The target is an LpdD-like chaperone-like domain-containing protein from Paenibacillus, and the binder is an antibody Fv with a heavy chain (HC) and a light chain (LC).

Target sequence: MSSWKVPEQAIQCRVTAIGRDWLIVLTGGDKESDHHIGAISTIYRDLETEEPQVMTQSIPGHKEHLLTEDMAQEAAQVLNGNITIIAGVHFDHLKKEQIAEVVDASWQVFRSTLYKHLNHN

Starting binder, the first incumbent: VH: QVQLVQSGAEVKKPGSSVKVSCKASGDISSTFAISWVRQAPGQGLEWMGGILPYNGRTNYAPKFQDTVTITADKSTNTVYMEMRSLRSEDTAVYYCASLFFSFEDLEVFEPWGQGTLVTVSS VL: QSALTQPASVSGSPGQSITISCTGTSSEVGNLSFISWYQQHPGKAPKLMIFDVSDRPSGVSNRFSGSKSGNTASLTISGLQVEDEADYYCSSYRLSSYASVFGGGTKLTVL

Predicted starting complex, target first:
Amino acid sequence: MSSWKVPEQAIQCRVTAIGRDWLIVLTGGDKESDHHIGAISTIYRDLETEEPQVMTQSIPGHKEHLLTEDMAQEAAQVLNGNITIIAGVHFDHLKKEQIAEVVDASWQVFRSTLYKHLNHN
Amino acid sequence: QVQLVQSGAEVKKPGSSVKVSCKASGDISSTFAISWVRQAPGQGLEWMGGILPYNGRTNYAPKFQDTVTITADKSTNTVYMEMRSLRSEDTAVYYCASLFFSFEDLEVFEPWGQGTLVTVSS
Amino acid sequence: QSALTQPASVSGSPGQSITISCTGTSSEVGNLSFISWYQQHPGKAPKLMIFDVSDRPSGVSNRFSGSKSGNTASLTISGLQVEDEADYYCSSYRLSSYASVFGGGTKLTVL
């Protein structure tokens, strides 16, 4: 029983600069036409206290906030400005053991995209 | 629901090693993560580390990174925690615990093993 | 120590409601993730009471509820009963590192 792997290019990540701020979109699934958004998180600094704040919205029945909240915080360690992370990961008939591979692949794609962007700056 | 059964109590001398087993009643690969958590007498719960049984990836709390090794054997549905260079302050009950979730539906059950007392004394 | 701070003890009388707090350190404001709550009676393994902030496992009384505001999660027990006397731990789990952290625990005394 060989390990199942997330298919090549099934998870995609894009980092887009919007002036001083950043939009990062992570999507994945069986077909590109079936991708949809499950959660969004924005990290910014409070204007008065200057403490980092995270705002998150999840679509009911979706748990991608478990990714977007942590991804926002990791991105804020290396990017300045307001950062919004959008994620939607949907694989039909995903087996329980395959969830770990989807999570791991999502993080690998996110980090690869983020840090490659910084290195080519 | 997966059930977790741990190996029996151990009495060890300082400087030695212990290896505690945690056997699952079903396919361990279907569990998202297995954690090891200890509790010294009269103290709180302390996370030591964990493993994703499907792919063998591990992570450790910094305090334990040099002395603890967690492994999984899919053929026997068993996770092991080995702790080396034992000291008297390592006397504790050691628990394994599973975590399951999915992105689309949270049917979380979190069975814990019954705990394994490890006593370290000269 | 733990990145999650809980009060050392709380107490209440039968029938009252009580709340136990769980706060991240100032360096982690607004980043509590996948918060769970565990009940532990003496000599027994912990039992999951609440996961993902406010979700309740099957078989857990609806007297137990969870919430989060800012960097503080809360466990509320309504209609307090003698058998609720136990230690309670919050925990956070992160998919970024596959790591957990536990709060220091809160001893609930029912008077």
């Amino acid at each position: 029983m060989s390990s199942w792997k997330v298919p090549e290019q099934a998870i995609q990540c894009r980092v887009t600069a919007i002036g001083r701020d950043w939009l990062i979109v992570l999507t994945g699934g069986d077909k590109e036409s079936d991708h949809h958004i499950g959660a969004i998180s924005t990290i910014y600094r409070d204007l008065e206290t200057e403490e980092p704040q995270v705002m998150t919205q999840s679509i009911p029945g979706h748990k991608e906030h478990l990714l977007t909240e942590d991804m926002a915080q990791e991105a804020a360690q290396v990017l300045n400005g307001n950062i919004t992370i959008i994620a939607g990961v949907h694989f039909d008939h995903l087996k329980k053991e395959q969830i770990a591979e989807v999570v791991d692949a999502s993080w690998q794609v996110f980090r690869s995209t983020l840090y490659k962007h910084l290195n080519h700056n | 629901q997966v059930q977790l059964v741990q190996s029996g109590a151990e009495v060890k001398k300082p400087g030695s090693s212990v290896k505690v087993s945690c056997k699952a009643s079903g396919d361990i690969s279907s569990t998202f993560a297995i954690s090891w958590v200890r509790q010294a007498p009269g103290q709180g719960l302390e996370w030591m580390g964990g493993i994703l049984p499907y792919n063998g990836r591990t992570n450790y709390a910094p305090k334990f990174q040099d002395t603890v090794t967690i492994t999984a054997d899919k053929s026997t549905n068993t996770v092991y925690m080995e702790m080396r260079s034992l000291r008297s302050e390592d006397t504790a009950v050691y628990y394994c615990a599973s975590l399951f979730f999915s992105f689309e539906d949270l049917e979380v059950f979190e069975p814990w093993g019954q705990g394994t007392l490890v006593t370290v004394s000269s | 120590q733990s990145a999650l701070t809980q009060p050392a003890s709380v107490s209440g009388s039968p029938g009252q409601s009580i709340t136990i707090s769980c706060t991240g350190t100032s360096s982690e404001v607004g980043n509590l993730s996948f918060i769970s709550w565990y009940q532990q009676h003496p000599g027994k393994a912990p039992k999951l009471m609440i996961f993902d902030v406010s979700d309740r496992p099957s078989g857990v009384s609806n007297r137990f509820s969870g919430s989060k505001s800012g960097n503080t999660a809360s466990l509320t027990i309504s209609g307090l009963q003698v058998e609720d006397e136990a230690d309670y731990y919050c925990s956070s789990y992160r998919l970024s590192s596959y790591a957990s952290v536990f709060g220091g625990g809160t001893k609930l005394t029912v008077l």

Nothing described here has been made or tested in a laboratory: the structures are computed models, and every effect on binding is a prediction. Residues are numbered sequentially along each chain.

Q: The first candidate carries three changes: HC p.Asn55Lys, HC p.Ser102Ile and LC p.Asn31Ala. In the incumbent, HC Asn55 (CDR-H2) hydrogen-bonds to target Glu101, HC Ser102 (CDR-H3) lightly touches target Lys63 and Ile99, and LC Asn31 (CDR-L1) grazes target Gln73. How does the candidate fare?

A: Predicted affinity is much lower, so the incumbent stays. The model offers no trustworthy placement for the new side chains, so the contacts cannot explain the drop. Lysine's charge should suit Glu101, which makes charge at HC 55 an unlikely culprit, but the three changes cannot be separated.

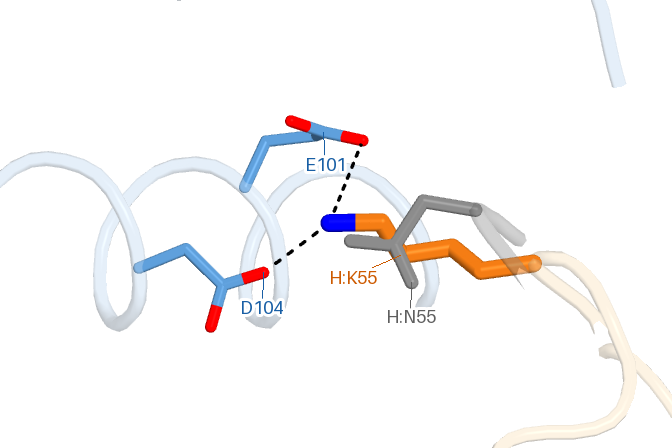
Close-up of HC p.Asn55Lys, with the old side chain in gray, the new one in orange, and target residues Glu101 and Asp104 in blue. The close-ups each come from a single predicted structure, whose polar contacts are dashed; the text goes by what most predictions agree on, which may be fewer bonds.

Q: Now a single change, HC p.Asn55Leu. The asparagine still has its hydrogen bond to target Glu101. What does leucine do in its place?

A: The change is predicted to be advantageous, and this candidate becomes the incumbent. Leu55 packs against target Ala100, Glu101 and Asp104. The likely reason is that a larger, apolar side chain covers more of this surface than asparagine does, which outweighs the lost hydrogen bond.

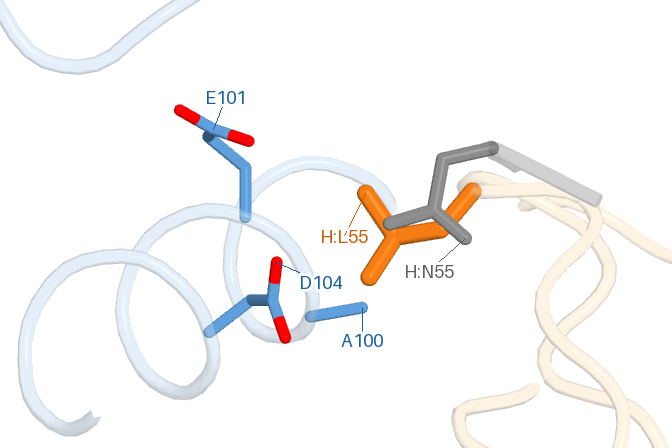
Close-up of HC p.Asn55Leu with target residues Ala100, Glu101 and Asp104.

Q: The next candidate combines HC p.Leu55Gly with LC p.Asp52Asn. HC Leu55 has the packing just described. LC Asp52 (CDR-L2) forms a salt bridge with target Lys63, and it also hydrogen-bonds to and packs against target His65. What follows?

A: The pair is predicted to be severely damaging, and the incumbent is kept. Neither new residue is placed with confidence. Glycine has no side chain to pack with, and asparagine has no charge to offer Lys63, so either change could contribute.

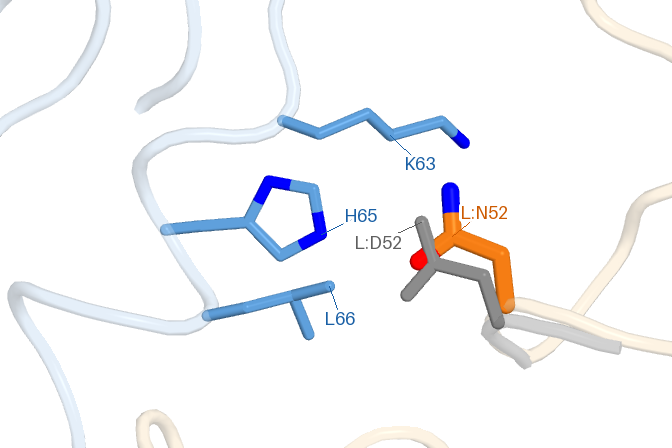
Close-up of LC p.Asp52Asn, laid onto the earlier design's pose, with target residues Lys63, His65 and Leu66.

Q: Two light-chain changes come together: p.Ser27Gln and p.Leu95His. Ser27 (CDR-L1) has no steady target contact. Leu95 (CDR-L3) packs on target Leu66 and Val103, while its backbone hydrogen-bonds to target Asp70 and Trp107. Can histidine stand in for leucine?

A: The candidate is predicted to impair binding, and the incumbent remains. His95 keeps the packing on Leu66 and the backbone bond to Asp70, but loses Val103 and Trp107. Gln27 still finds no steady partner. Histidine's greater polarity probably suits the apolar Leu66 and Val103 less well.

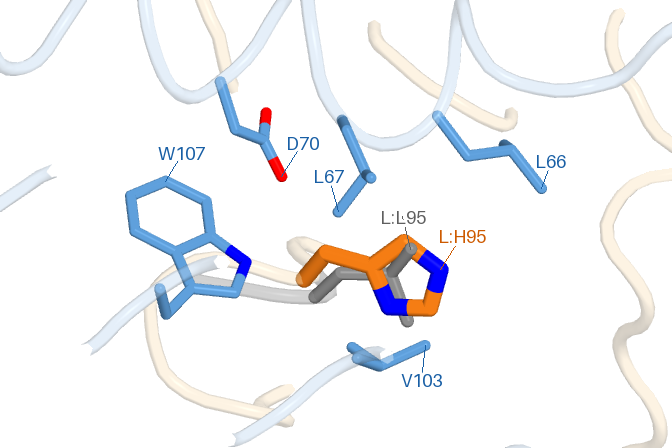
Close-up of LC p.Leu95His with target residues Leu66, Leu67, Asp70, Val103 and Trp107.

Q: Three conservative changes follow: HC p.Arg57Lys, HC p.Glu107Asp and LC p.Asn31Thr. HC Arg57 (CDR-H2) forms a salt bridge with target Asp104, HC Glu107 (CDR-H3) has no steady contact, and LC Asn31 lightly touches target Asp70 and Gln73. Does the set help?

A: Yes, predicted affinity is higher, and all three changes are carried forward. Lys57 keeps the salt bridge and now also packs on Asp104; Thr31 only brushes Gln73, and Asp107 stays without a partner. Elsewhere, HC Glu104 stops packing on target His90. Lysine's retained positive charge fits the acidic Asp104, though the gain cannot be pinned to one change.

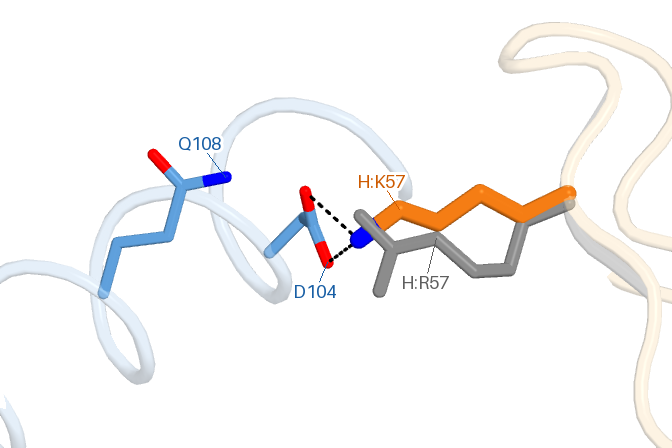
Close-up of HC p.Arg57Lys with target residues Asp104 and Gln108.

Q: HC p.Leu106Asp is paired with LC p.Ile35Leu. HC Leu106 (CDR-H3) has a light touch on target Lys63, and LC Ile35 (CDR-L1) has no steady target contact. What do they achieve?

A: The modelled interaction gets stronger, and this candidate is the new incumbent. Neither new residue makes a steady contact, however. LC Val29 gains packing on target Ile43, while HC Phe100 loses its packing on target Lys96. These contacts do not clearly explain the gain; a negative charge near Lys63 may help from a distance.

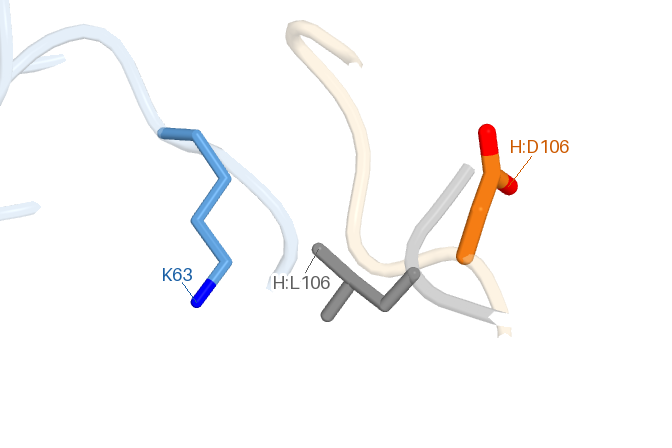
Close-up of HC p.Leu106Asp with target residue Lys63.

Q: Two aromatic residues are replaced at once, by HC p.Phe32Met and LC p.Tyr98Lys. HC Phe32 (CDR-H1) packs on target Ile99, Ala100 and Val103. LC Tyr98 (CDR-L3) packs on Val103 and hydrogen-bonds to target Asp104. Is a new charge beside Asp104 worth the exchange?

A: Not by this prediction: affinity is much lower, and the incumbent holds. Met32 keeps Ile99 and Ala100 but not Val103, and Lys98 gains a salt bridge with Asp104 while also leaving Val103. The likely cost is apolar, aromatic cover over Val103, which the added charge does not repay.

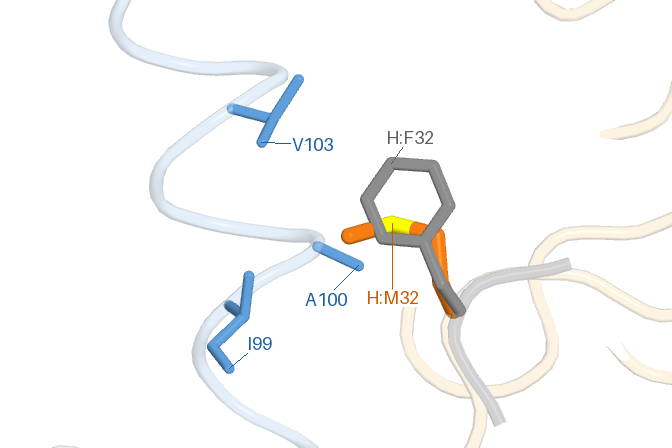
Close-up of HC p.Phe32Met with target residues Ile99, Ala100 and Val103.

Q: This candidate has HC p.Leu55Asn, LC p.Asp52Asn and LC p.Asp55Trp. HC Leu55 packs on target Ala100, Glu101 and Asp104; LC Asp52 and Asp55 (both CDR-L2) each form a salt bridge with target Lys63, and Asp52 also contacts His65. What becomes of the interface?

A: The combination is predicted to be strongly damaging, so it is dropped. HC Asn55 makes only slight contact with Glu101 and Asp104. LC Asn52 keeps its hydrogen bond to His65, and Trp55 packs on target Gly61 and Lys63, but both of these salt bridges are gone. Losing two negative charges opposite Lys63 is a probable contributor, alongside the lost leucine packing.

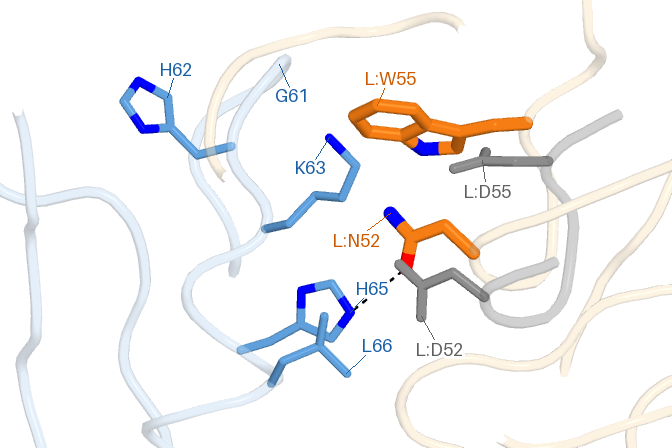
Close-up of LC p.Asp52Asn and LC p.Asp55Trp with target residues Gly61, His62, Lys63, His65 and Leu66.

Q: Three light-chain changes arrive together: p.Glu28Ala, p.Phe34Trp and p.Ser96Asp. Glu28 (CDR-L1) lightly touches target Pro52 and Gln73, and Phe34 (CDR-L1) packs on target Leu66. Ser96 (CDR-L3) packs on target Asp70 and Trp107, with a backbone hydrogen bond to Arg111. How are they received?

A: Predicted affinity falls sharply, and the incumbent is unchanged. No reliable position emerges for any of the three. One plausible problem is Asp96, whose negative charge would sit near the target's own Asp70, but the other two changes may matter as well.

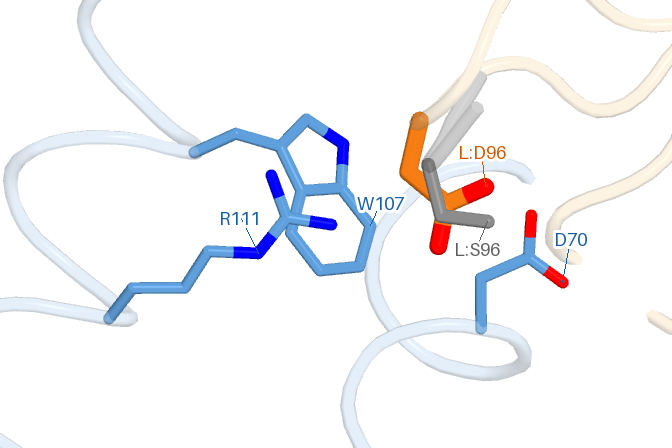
Close-up of LC p.Ser96Asp, laid onto the earlier design's pose, with target residues Asp70, Trp107 and Arg111.

Q: Two serines become alanines: HC p.Ser30Ala and LC p.Ser27Ala. HC Ser30 (CDR-H1) lightly touches target Lys96 and Glu97; LC Ser27 lightly touches target Glu51 and Pro52. Do the hydroxyl groups matter?

A: Apparently little. The pair is predicted to be tolerated, with affinity about the same, and the incumbent stays. Both alanines keep the same light contacts, and LC Ser33 gains a hydrogen bond to target Asp70. Neither serine hydroxyl had a modelled hydrogen bond to lose.

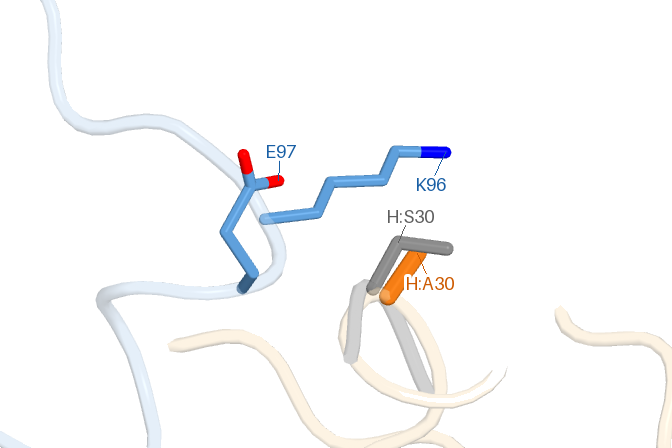
Close-up of HC p.Ser30Ala with target residues Lys96 and Glu97.

Q: Larger or charged residues come in through HC p.Ser30Phe, HC p.Tyr54Arg and LC p.Ser33Glu. HC Ser30 has its light contacts with target Lys96 and Glu97. HC Tyr54 (CDR-H2) packs on target Ser3, Glu97 and Glu101, and its side chain hydrogen-bonds to the backbone of Trp4. LC Ser33 (CDR-L1) grazes target Leu66 and Asp70. What is the result?

A: The set is predicted to impair binding badly, and it is not adopted. The model cannot place the new residues convincingly. Arginine's charge should suit the two glutamates, so charge at HC 54 does not explain the loss; Glu33 close to Asp70 may be repelled.

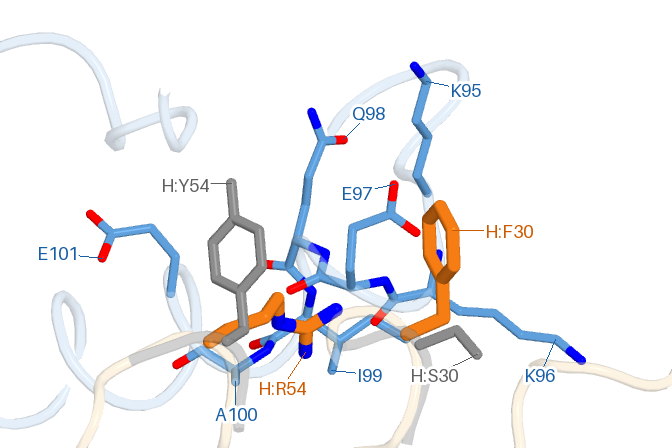
Close-up of HC p.Tyr54Arg and HC p.Ser30Phe, laid onto the earlier design's pose, with target residues Lys95 through Glu101.

Q: HC p.Lys57His is joined by HC p.Ser102Leu. Lys57 holds its salt bridge to target Asp104 and packs on it, while Ser102 lightly touches target Lys63 and Ile99. Does more grease in CDR-H3 pay?

A: Not in this company: the modelled interaction gets much weaker, and the incumbent survives. Leu102 does pack on target Lys96 and Ile99, but His57 barely meets Asp104 and the salt bridge disappears. Histidine is mostly uncharged at neutral pH, so it is probably a poorer partner for an acid, though Leu102 may also do harm.

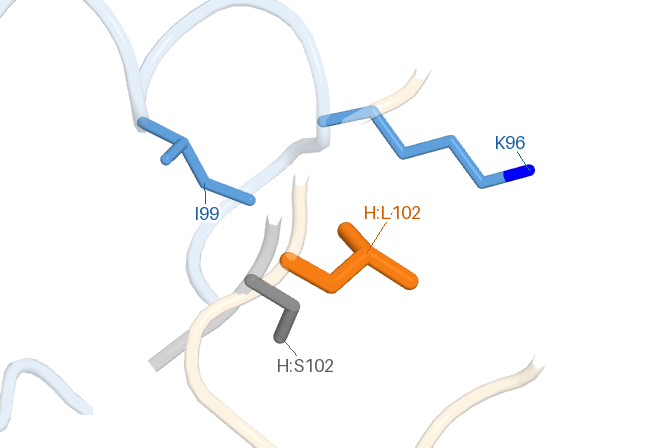
Close-up of HC p.Ser102Leu with target residues Lys96 and Ile99.

Q: One change stands alone: HC p.Phe103Met. Phe103 (CDR-H3) shares a backbone-to-backbone hydrogen bond with target Lys63 and packs on Glu64, Leu67, Val89, Ile99, Val102 and Val103. Is methionine, also apolar, enough?

A: It falls short. Predicted affinity is lower, and the incumbent keeps its phenylalanine. Met103 retains the backbone bond and packs on Lys63, Glu64 and Leu67, but loses Val89, Ile99, Val102 and Val103; nearby HC Phe101 also loses Leu66 and Ile99. The broad aromatic ring seems to fill this apolar site better.

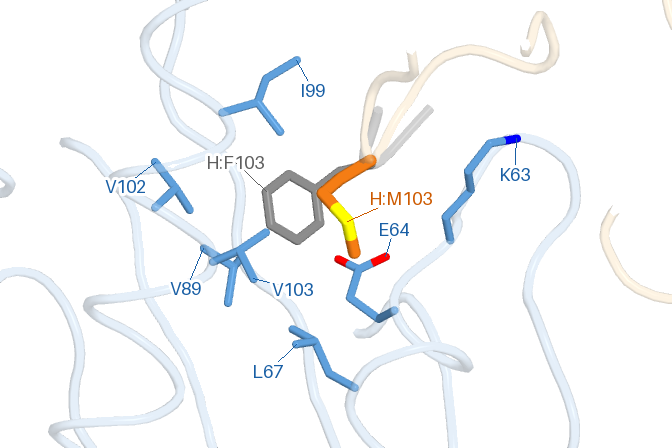
Close-up of HC p.Phe103Met with target residues Lys63, Glu64, Leu67, Val89, Ile99, Val102 and Val103.

Q: Position 103 changes again, now as HC p.Phe103Leu with HC p.Leu55Asn and HC p.Asp107Glu. Phe103 has the wide packing just listed, Leu55 packs on target Ala100, Glu101 and Asp104, and Asp107 has no steady contact. What does this candidate show?

A: It is predicted to be far worse than the incumbent, which remains. Leu103 keeps the backbone bond but packs only on Lys63. Asn55 trades its packing for a hydrogen bond to Asp104, and Glu107 still touches nothing steadily. Two losses of apolar cover probably add up, though their shares are unknown.

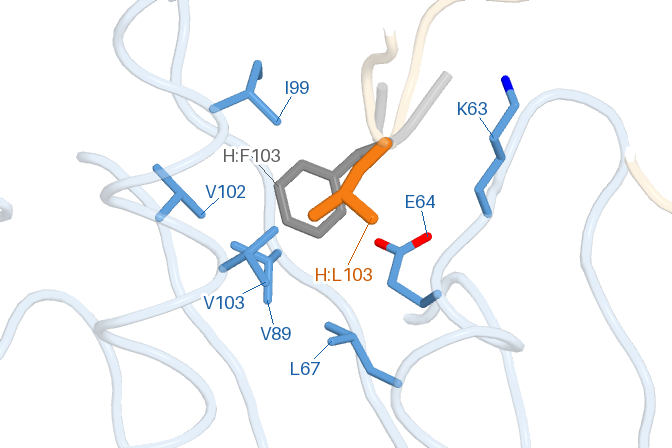
Close-up of HC p.Phe103Leu with target residues Lys63, Glu64, Leu67, Val89, Ile99, Val102 and Val103.

Q: LC p.Asp52Ser comes with LC p.Ser96Arg. Asp52 has its salt bridge to target Lys63 and its contacts with His65; Ser96 packs on target Asp70 and Trp107, with its backbone bonded to Arg111. Which way does the balance tip?

A: Downward: the candidate is predicted to impair binding, and the incumbent stands. Arg96 preserves all of Ser96's listed contacts, whereas Ser52 only lightly touches Lys63 and Leu66. The missing negative charge opposite Lys63 is the likelier cause, but LC Val29 and Arg94 also lose packing, so arginine is not cleared.

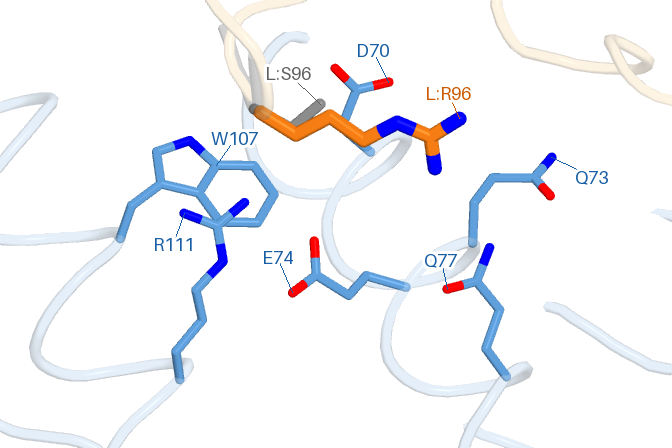
Close-up of LC p.Ser96Arg with target residues Asp70, Gln73, Glu74, Gln77, Trp107 and Arg111.

The last incumbent is therefore the best design, predicted to bind far better than the start. It carries HC p.Asn55Leu, p.Arg57Lys, p.Leu106Asp and p.Glu107Asp, and LC p.Asn31Thr and p.Ile35Leu.

Final binder: VH: QVQLVQSGAEVKKPGSSVKVSCKASGDISSTFAISWVRQAPGQGLEWMGGILPYLGKTNYAPKFQDTVTITADKSTNTVYMEMRSLRSEDTAVYYCASLFFSFEDDDVFEPWGQGTLVTVSS VL: QSALTQPASVSGSPGQSITISCTGTSSEVGTLSFLSWYQQHPGKAPKLMIFDVSDRPSGVSNRFSGSKSGNTASLTISGLQVEDEADYYCSSYRLSSYASVFGGGTKLTVL

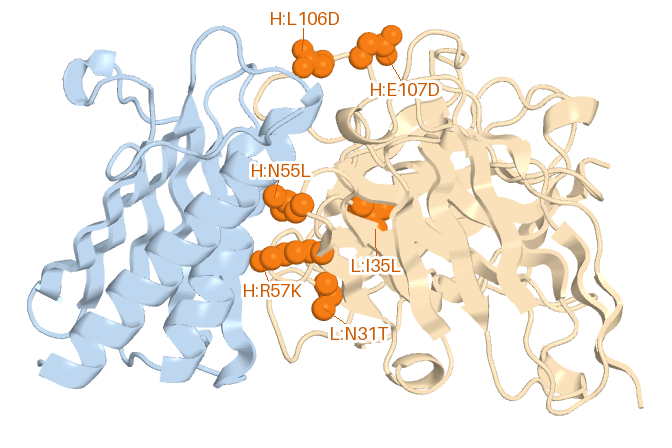
The whole final complex, with the target in pale blue, the binder in pale orange, and the side chains that differ from the start as orange spheres.

Q: What does this target want from a binder?

A: The predictions favor apolar cover at the center, framed by matched charges. HC Phe103 is the clearest anchor: methionine alone weakens it, and leucine fares badly in company. HC Phe32, LC Leu95 and LC Tyr98 also serve the surface around Val103, and replacing them goes poorly, though never in isolation. HC 55 favors leucine, which beats asparagine directly; glycine appears only in a poor combination.

Around that center, keep a negative charge at LC 52 for Lys63, and probably at LC 55 too. Keep a positive charge at HC 57 for Asp104: lysine and arginine both make the salt bridge, while histidine loses it. HC Tyr54 is best left alone.

Avoid giving up aromatic or apolar packing for a lone polar contact, and be wary of adding acids near Asp70. Bulky apolar residues at HC 102 appear only in failing candidates, so caution is sensible there, but the blame is unproven. Small changes at the lightly touching serines, HC 30 and LC 27, look tolerated.